The target is the putative catalytic core domain of a bacterial MazG NTP pyrophosphohydrolase: MRELIFKEISEEREKQDLKFGPQKHHPVEWCMILGEEVGEVQKAALESYFRYEGKNHDYAEYRKELIQVAAVVISMIESYDRNRK

The starting design is a 93-residue minibinder: GIEALKAEIRRRIDEGGLSEAGKAVIRDAIELGYAFVRHSDQVSEAGKARLRDLLDYVAELVDSVPAVDSRLSALVAVEVAISISRQARAELQ

A model of the two together, with the target as the first chain:
Amino acid sequence: MRELIFKEISEEREKQDLKFGPQKHHPVEWCMILGEEVGEVQKAALESYFRYEGKNHDYAEYRKELIQVAAVVISMIESYDRNRK
Amino acid sequence: GIEALKAEIRRRIDEGGLSEAGKAVIRDAIELGYAFVRHSDQVSEAGKARLRDLLDYVAELVDSVPAVDSRLSALVAVEVAISISRQARAELQ
Repeated sequence: MRELIFKEISEEREKQDLKFGPQKHHPVEWCMILGEEVGEVQKAALESYFRYEGKNHDYAEYRKELIQVAAVVISMIESYDRNRK
Repeated sequence: GIEALKAEIRRRIDEGGLSEAGKAVIRDAIELGYAFVRHSDQVSEAGKARLRDLLDYVAELVDSVPAVDSRLSALVAVEVAISISRQARAELQ
């Protein structure tokens, strides 16, 4: 189970690289990016919890957004490590 | 543009309200946004001006509305915070 999750995160990380290329941001800039992704997790959770009309109520979108947050966190760590060199 | 985003944020707040906790969430996003404007070297001066204009507007709006607790107000606060972060991210590109 955990190994499949790591694979999903790696695939999302690669998609983001293809879409955006190498990203070089200041930690404050990375925090804005992370804030957007965390917000999407929260939004997806609220939409299922309160059963908003026209939305899935099975937390599937919540899980999808969590994978995206994990991918962003990996990018943030990579950026930190790269900028120290 | 920015004026359309301001109008949408106002509409969402008017319809759903903001709790005290929701206002705090938005204020934290605004403070991070001001730090972003201050420190980013990847955003044009025009982009910084657009973002600061948005942040000033939302800060004033949040201070001007009464606190309302509802399940809808939680979603509104999250959506407004997302809008701020998304706009800042868009200016990086």

The site follows a helical stretch of the target, with hydrophobic M32, I33 and L46, acidic E29, E36 and E40, basic K43, and glycines G35 and G39. Target loop residues K24, H25 and Y52 flank it. The structures and rankings here are all computed predictions, with no affinity measurements behind them. Each candidate mutates the current lead, the best binder so far.

What do S40R and R86N do, given that binder S40 hydrogen-bonds to target E29 and binder R86 forms salt bridges with target E36 and E40?

Prediction: The candidate ranks worse than the starting design and has no reliable placement on the target. Lost salt bridges or crowding at position 40 could each be responsible.

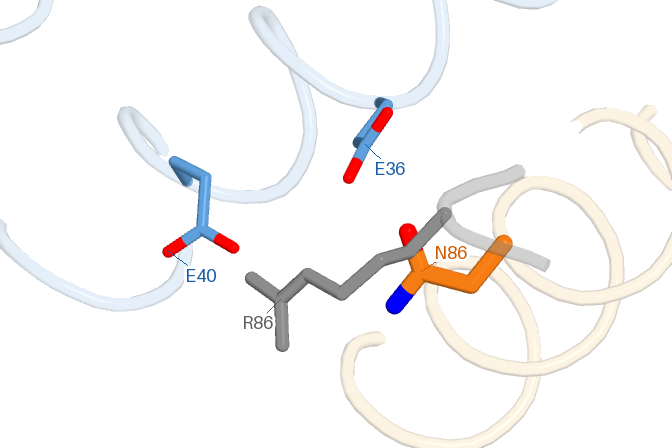
R86N beside target E36 and E40, with the old side chain gray, the new one orange and target residues blue. Throughout, dashed lines are the polar contacts of just the one model drawn; the text goes by what most predictions agree on, which may be fewer bonds.

How does F36L fare, where the binder's phenylalanine rests against target E29 and M32?

Prediction: It ranks about the same, and the current lead stays. Leucine touches the same residues, suggesting that this contact does not need an aromatic ring.

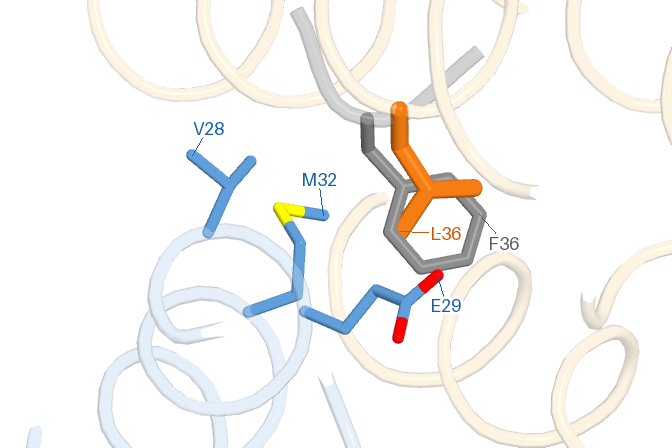
F36L with target V28, E29 and M32.

What if S40H alone replaces the binder's loop serine, which hydrogen-bonds to target E29?

Prediction: The design ranks worse, and its position on the target becomes uncertain. Both histidine and the earlier arginine may be too bulky for a spot that suits a small hydroxyl group.

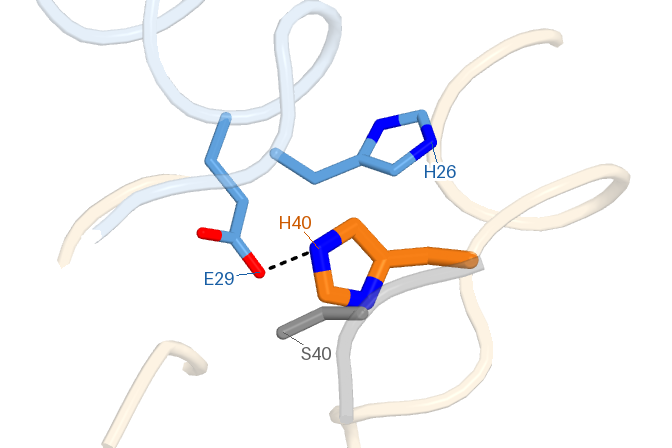
S40H with target H26 and E29.

What comes of pairing F36Y, next to target E29 and M32, with V78W, where valine meets target G39, Q42 and K43?

Prediction: This pair ranks worse, with no dependable model of the complex. Tryptophan may overfill the space above the target helix, though the tyrosine hydroxyl could also contribute.

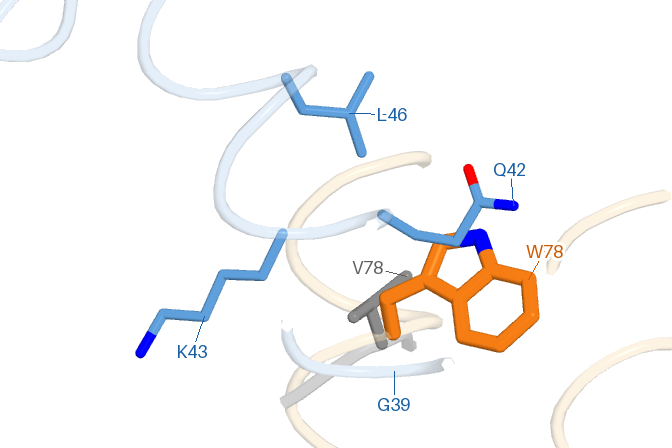
V78W with target G39, Q42, K43 and L46.

Binder R89 touches target I33 and forms salt bridges with target E36 and E37. What does R89L do?

Prediction: The ranking is essentially unchanged, and the mutation is not kept. Leucine lies against target M32, I33 and E36, while binder L92 loses its contacts. New hydrophobic packing may offset what is lost.

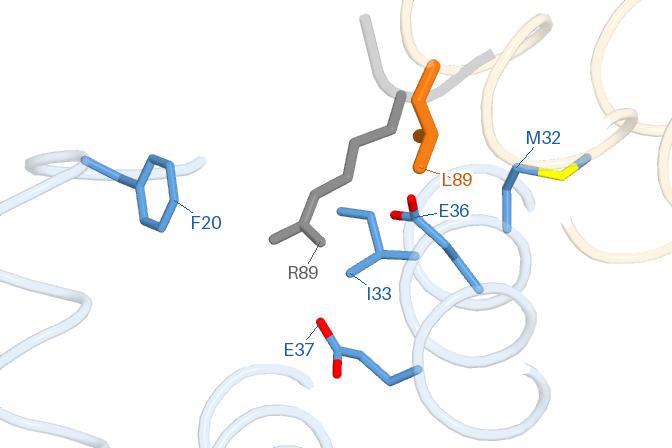
R89L with target F20, M32, I33, E36 and E37.

What about V78L with L92Y, when the valine contacts target G39, Q42 and K43, and the leucine target E29 and I33?

Prediction: Together they rank worse, leaving no clear binding arrangement. Both side chains grow, so either could be crowding the interface.

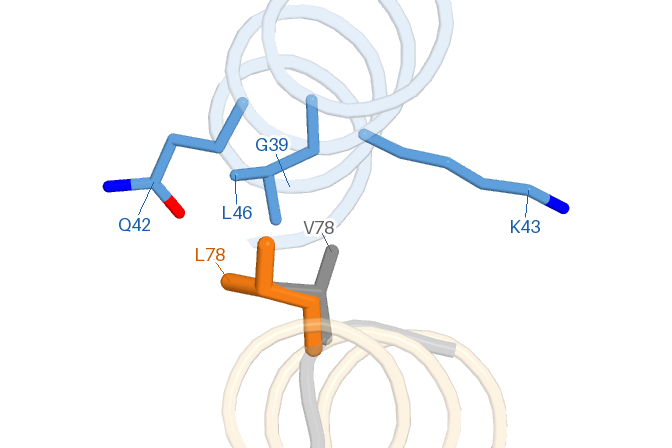
V78L with target G39, Q42, K43 and L46.

Binder H39, in helix 2, has no steady contact with the target. How does H39G compare?

Prediction: It ranks better and becomes the current lead. Glycine only grazes target H26, but binder A74 and V78 gain contact with target L46, while binder R71 stops resting against target F50. Removing the side chain may let the binder settle differently.

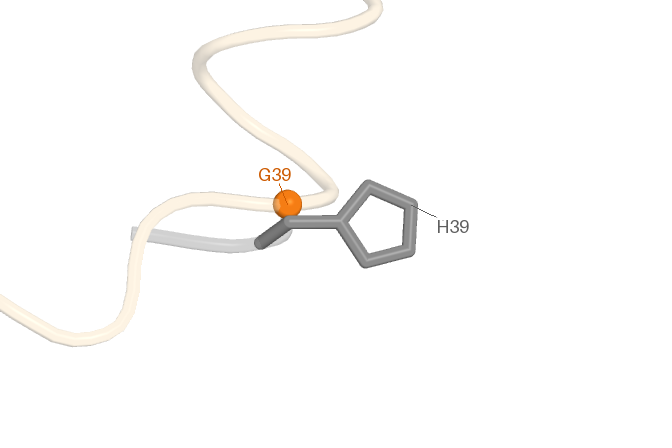
H39G, with no target residue close enough to draw.

Binder Q42 hydrogen-bonds to target H25, E29 and the K24 backbone, and binder I82 lies against target G39, E40 and K43. What follows from Q42E and I82R?

Prediction: The candidate ranks far worse and cannot be placed reliably. Repulsion is plausible at either position, with glutamate near target E29 and arginine near target K43.

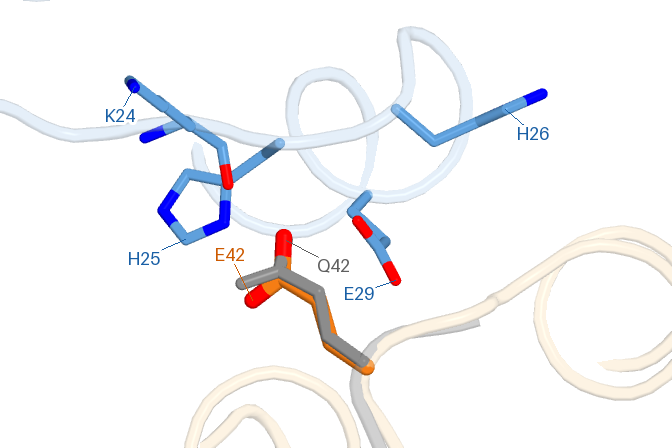
Q42E with target K24, H25, H26 and E29.

What happens with L75K and L92Q, where the first leucine touches target Y52 and the second target E29 and I33?

Prediction: These rank far worse too, and no convincing complex emerges. Making both hydrophobic contacts polar probably costs packing, though their effects cannot be separated.

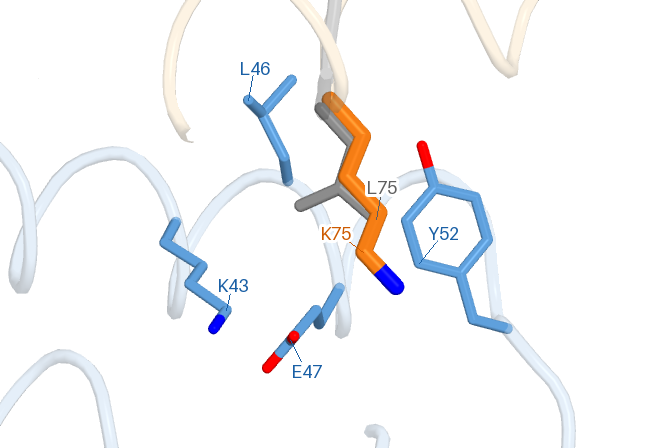
L75K with target K43, L46, E47 and Y52.

How does S85F fare in binder helix 4, where serine touches target E36?

Prediction: Ranking better, it takes over as the current lead. Phenylalanine reaches target M32 and G35 as well as E36. Glycine has no side chain, so the ring probably fills a hollow over G35 that serine leaves empty.

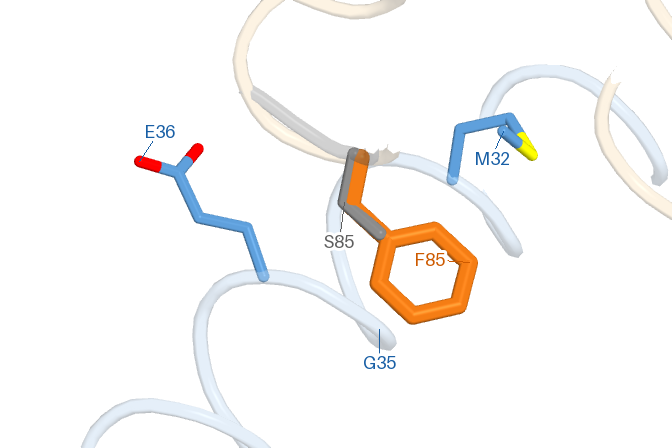
S85F with target M32, G35 and E36.

Binder I82 contacts target G39, E40 and K43, while binder R89 touches target I33 and pairs with E36 and E37. What do I82L and R89Q do?

Prediction: The combination ranks far worse. Leucine keeps those contacts and adds target E36, while glutamine touches target I33 and E36 without salt bridges. Binder L75 loses target K43, and binder R86 sits near that like charge. The cause may be the altered branching at 82, or losing salt bridges at 89 without a hydrophobic replacement.

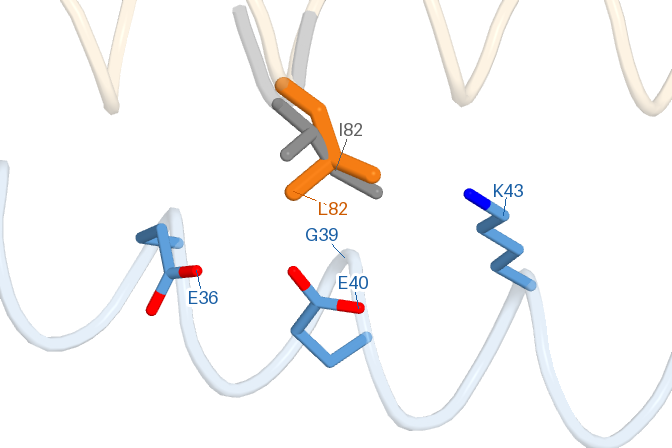
I82L with target E36, G39, E40 and K43.

What if L32V shortens the binder leucine that leans on target M32?

Prediction: This mutation alone ranks far worse. Valine still touches target M32, so the contacts do not explain the drop.

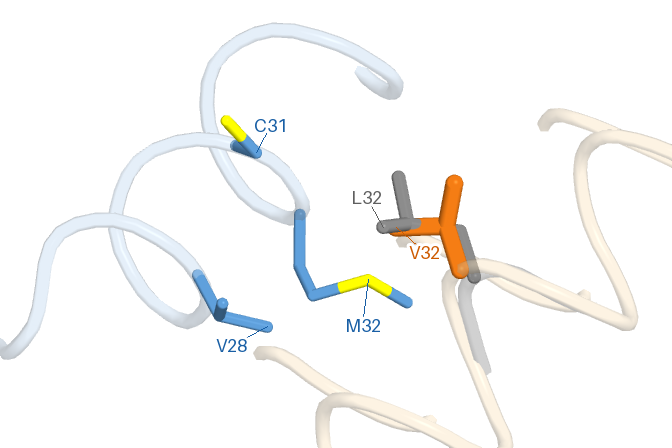
L32V with target V28, C31 and M32.

And if L32V, at that contact with target M32, comes with V78I, where valine meets target G39, Q42, K43 and L46?

Prediction: Against the current lead it ranks far worse, with no trustworthy placement. L32V is damaging by itself, so little can be concluded about isoleucine.

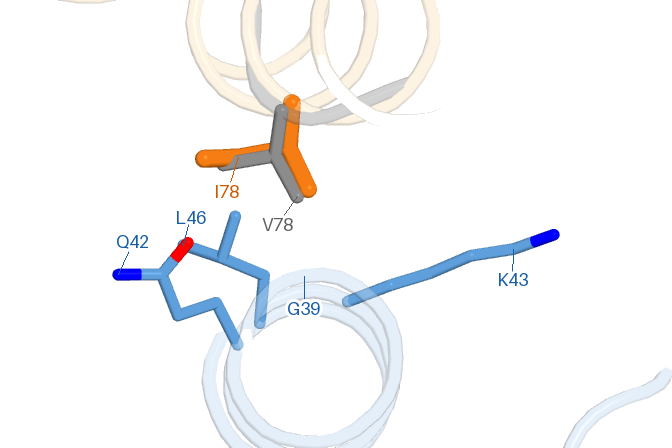
V78I with target G39, Q42, K43 and L46.

What results from L32K, replacing the leucine against target M32, and R86E, replacing the arginine paired with target E36 and E40?

Prediction: The result ranks far worse. Lysine hardly reaches target M32, glutamate sits beside the like charge of target E36, and binder L75 loses target K43. Both poorer packing and repulsion may contribute.

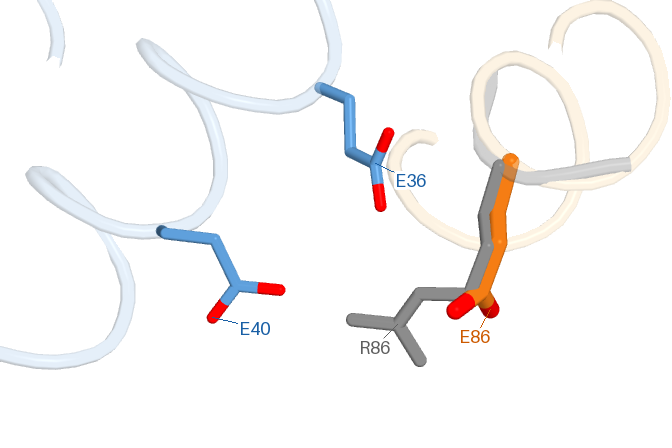
R86E with target E36 and E40.

Binder L72 rests on target Y52, and binder R89 still engages target I33, E36 and E37. How do L72D and R89I compare?

Prediction: They rank better, and both enter the current lead. Aspartate hydrogen-bonds to target Y52, which loses its bond to the binder's R71 backbone. Isoleucine covers target M32, I33 and E36. Either the new hydrogen bond or the hydrophobic fit could account for the gain.

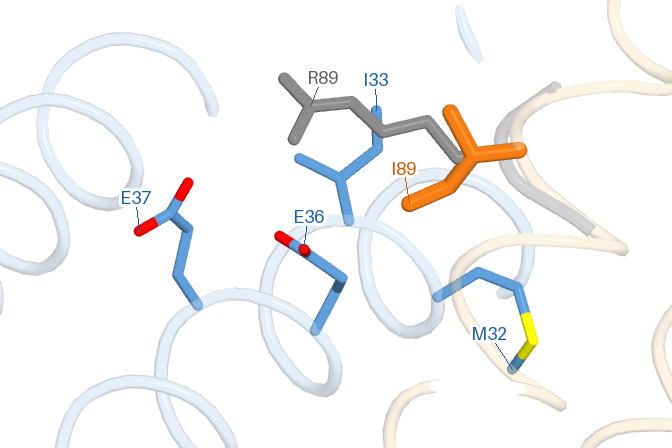
R89I with target M32, I33, E36 and E37.

What does Q42K do to the binder loop, where glutamine hydrogen-bonds to target H25, E29 and the K24 backbone?

Prediction: It ranks about level and is set aside. Lysine keeps the bonds to target K24 and H25 and forms a salt bridge with E29, apparently an even trade.

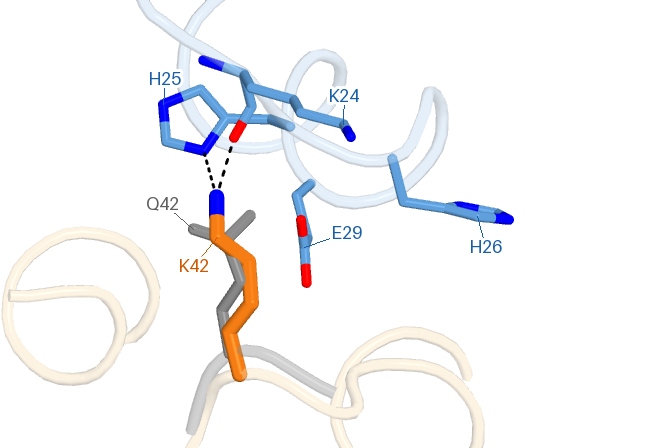
Q42K with target K24, H25, H26 and E29.

How about I89F, where the binder's isoleucine lies across target M32, I33 and E36?

Prediction: Phenylalanine ranks far worse. It keeps target I33 but exchanges M32 and E36 for F20, suggesting that the ring fits poorly where leucine and isoleucine sit.

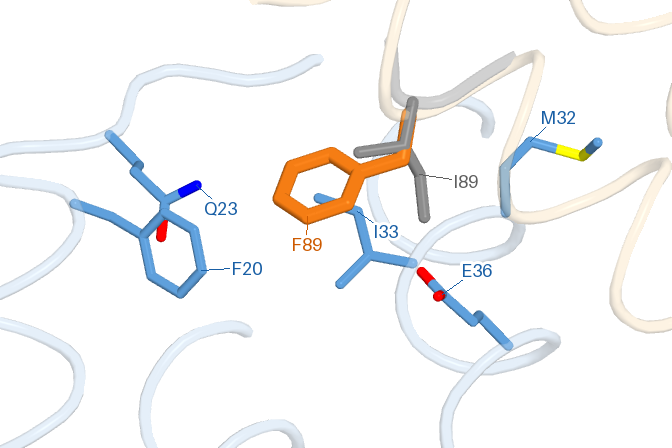
I89F with target F20, Q23, M32, I33 and E36.

Binder V25 has no steady target contact. What if V25Q accompanies Q42K, which replaces the glutamine bonded to target K24, H25 and E29?

Prediction: This candidate ranks better and becomes the current lead. Binder Q25 hydrogen-bonds to the target's Q42, while binder K42 bonds to target K24 and H25 and touches E29. Because Q42K alone is neutral, the gain probably comes from V25Q, perhaps helped by the lysine.

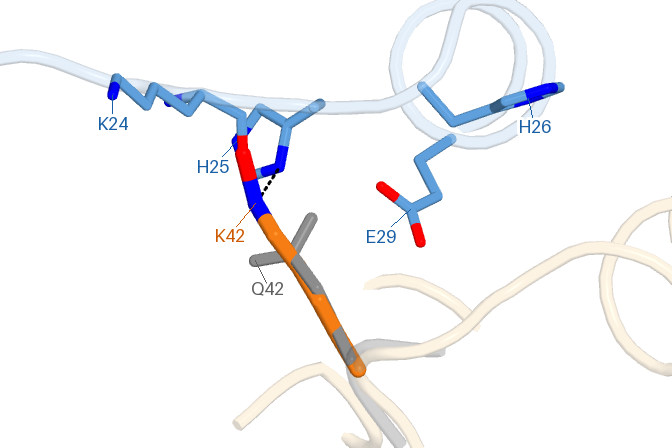
Q42K beside target K24, H25, H26 and E29.

What do Q25M and I89A do, when the glutamine bonds to target Q42 and the isoleucine contacts target M32, I33 and E36?

Prediction: The pair ranks worse and is dropped. Methionine finds no steady partner, and alanine only brushes the residues that isoleucine covers. Either loss could explain the decline.

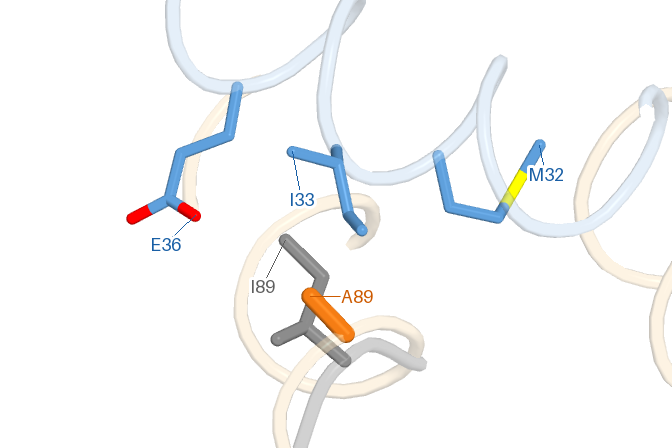
I89A with target M32, I33 and E36.

The best design overall carries V25Q, H39G, Q42K, L72D, S85F and R89I. It ranks far better than the start, and its interface is predicted with confidence.

Its sequence is: GIEALKAEIRRRIDEGGLSEAGKAQIRDAIELGYAFVRGSDKVSEAGKARLRDLLDYVAELVDSVPAVDSRDSALVAVEVAISIFRQAIAELQ

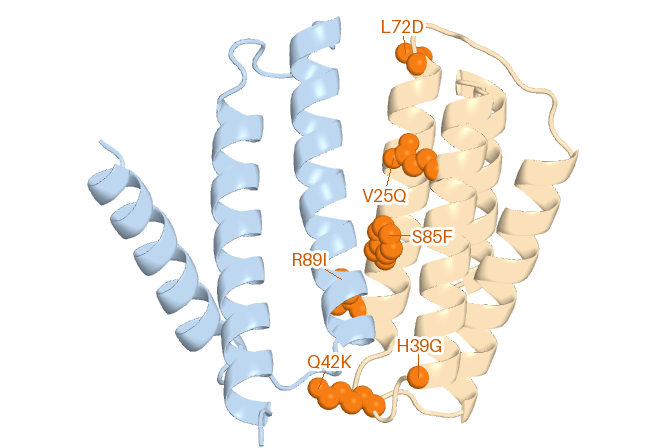
The whole final complex, with the target pale blue, the binder pale orange and side chains that differ from the start as orange spheres.

What does this target want from a binder?

The predictions favor a hydrophobic face on binder helix 4, where A74, L75, V78, I82, F85, A88 and I89 follow the target helix from L46 to M32. An aromatic ring suits position 85, over target G35, and a medium aliphatic side chain suits 89. In binder helix 2, they favor leucine at 32 and glycine at 39, with phenylalanine or leucine at 36.

Around that core, the favored design has polar partners: binder Q25 for target Q42, binder S40 for target E29, binder D72 for target Y52, and binder R86 for target E36 and E40. Glutamine or lysine at binder position 42 serves target K24 and H25.

The predictions argue most directly against binder valine at 32, histidine at 40 and phenylalanine at 89. Paired mutations also suggest, less certainly, avoiding larger side chains at 78, replacements for I82, polar residues at 75 and 92, and acidic residues at 42 or 86, which face the target's glutamates.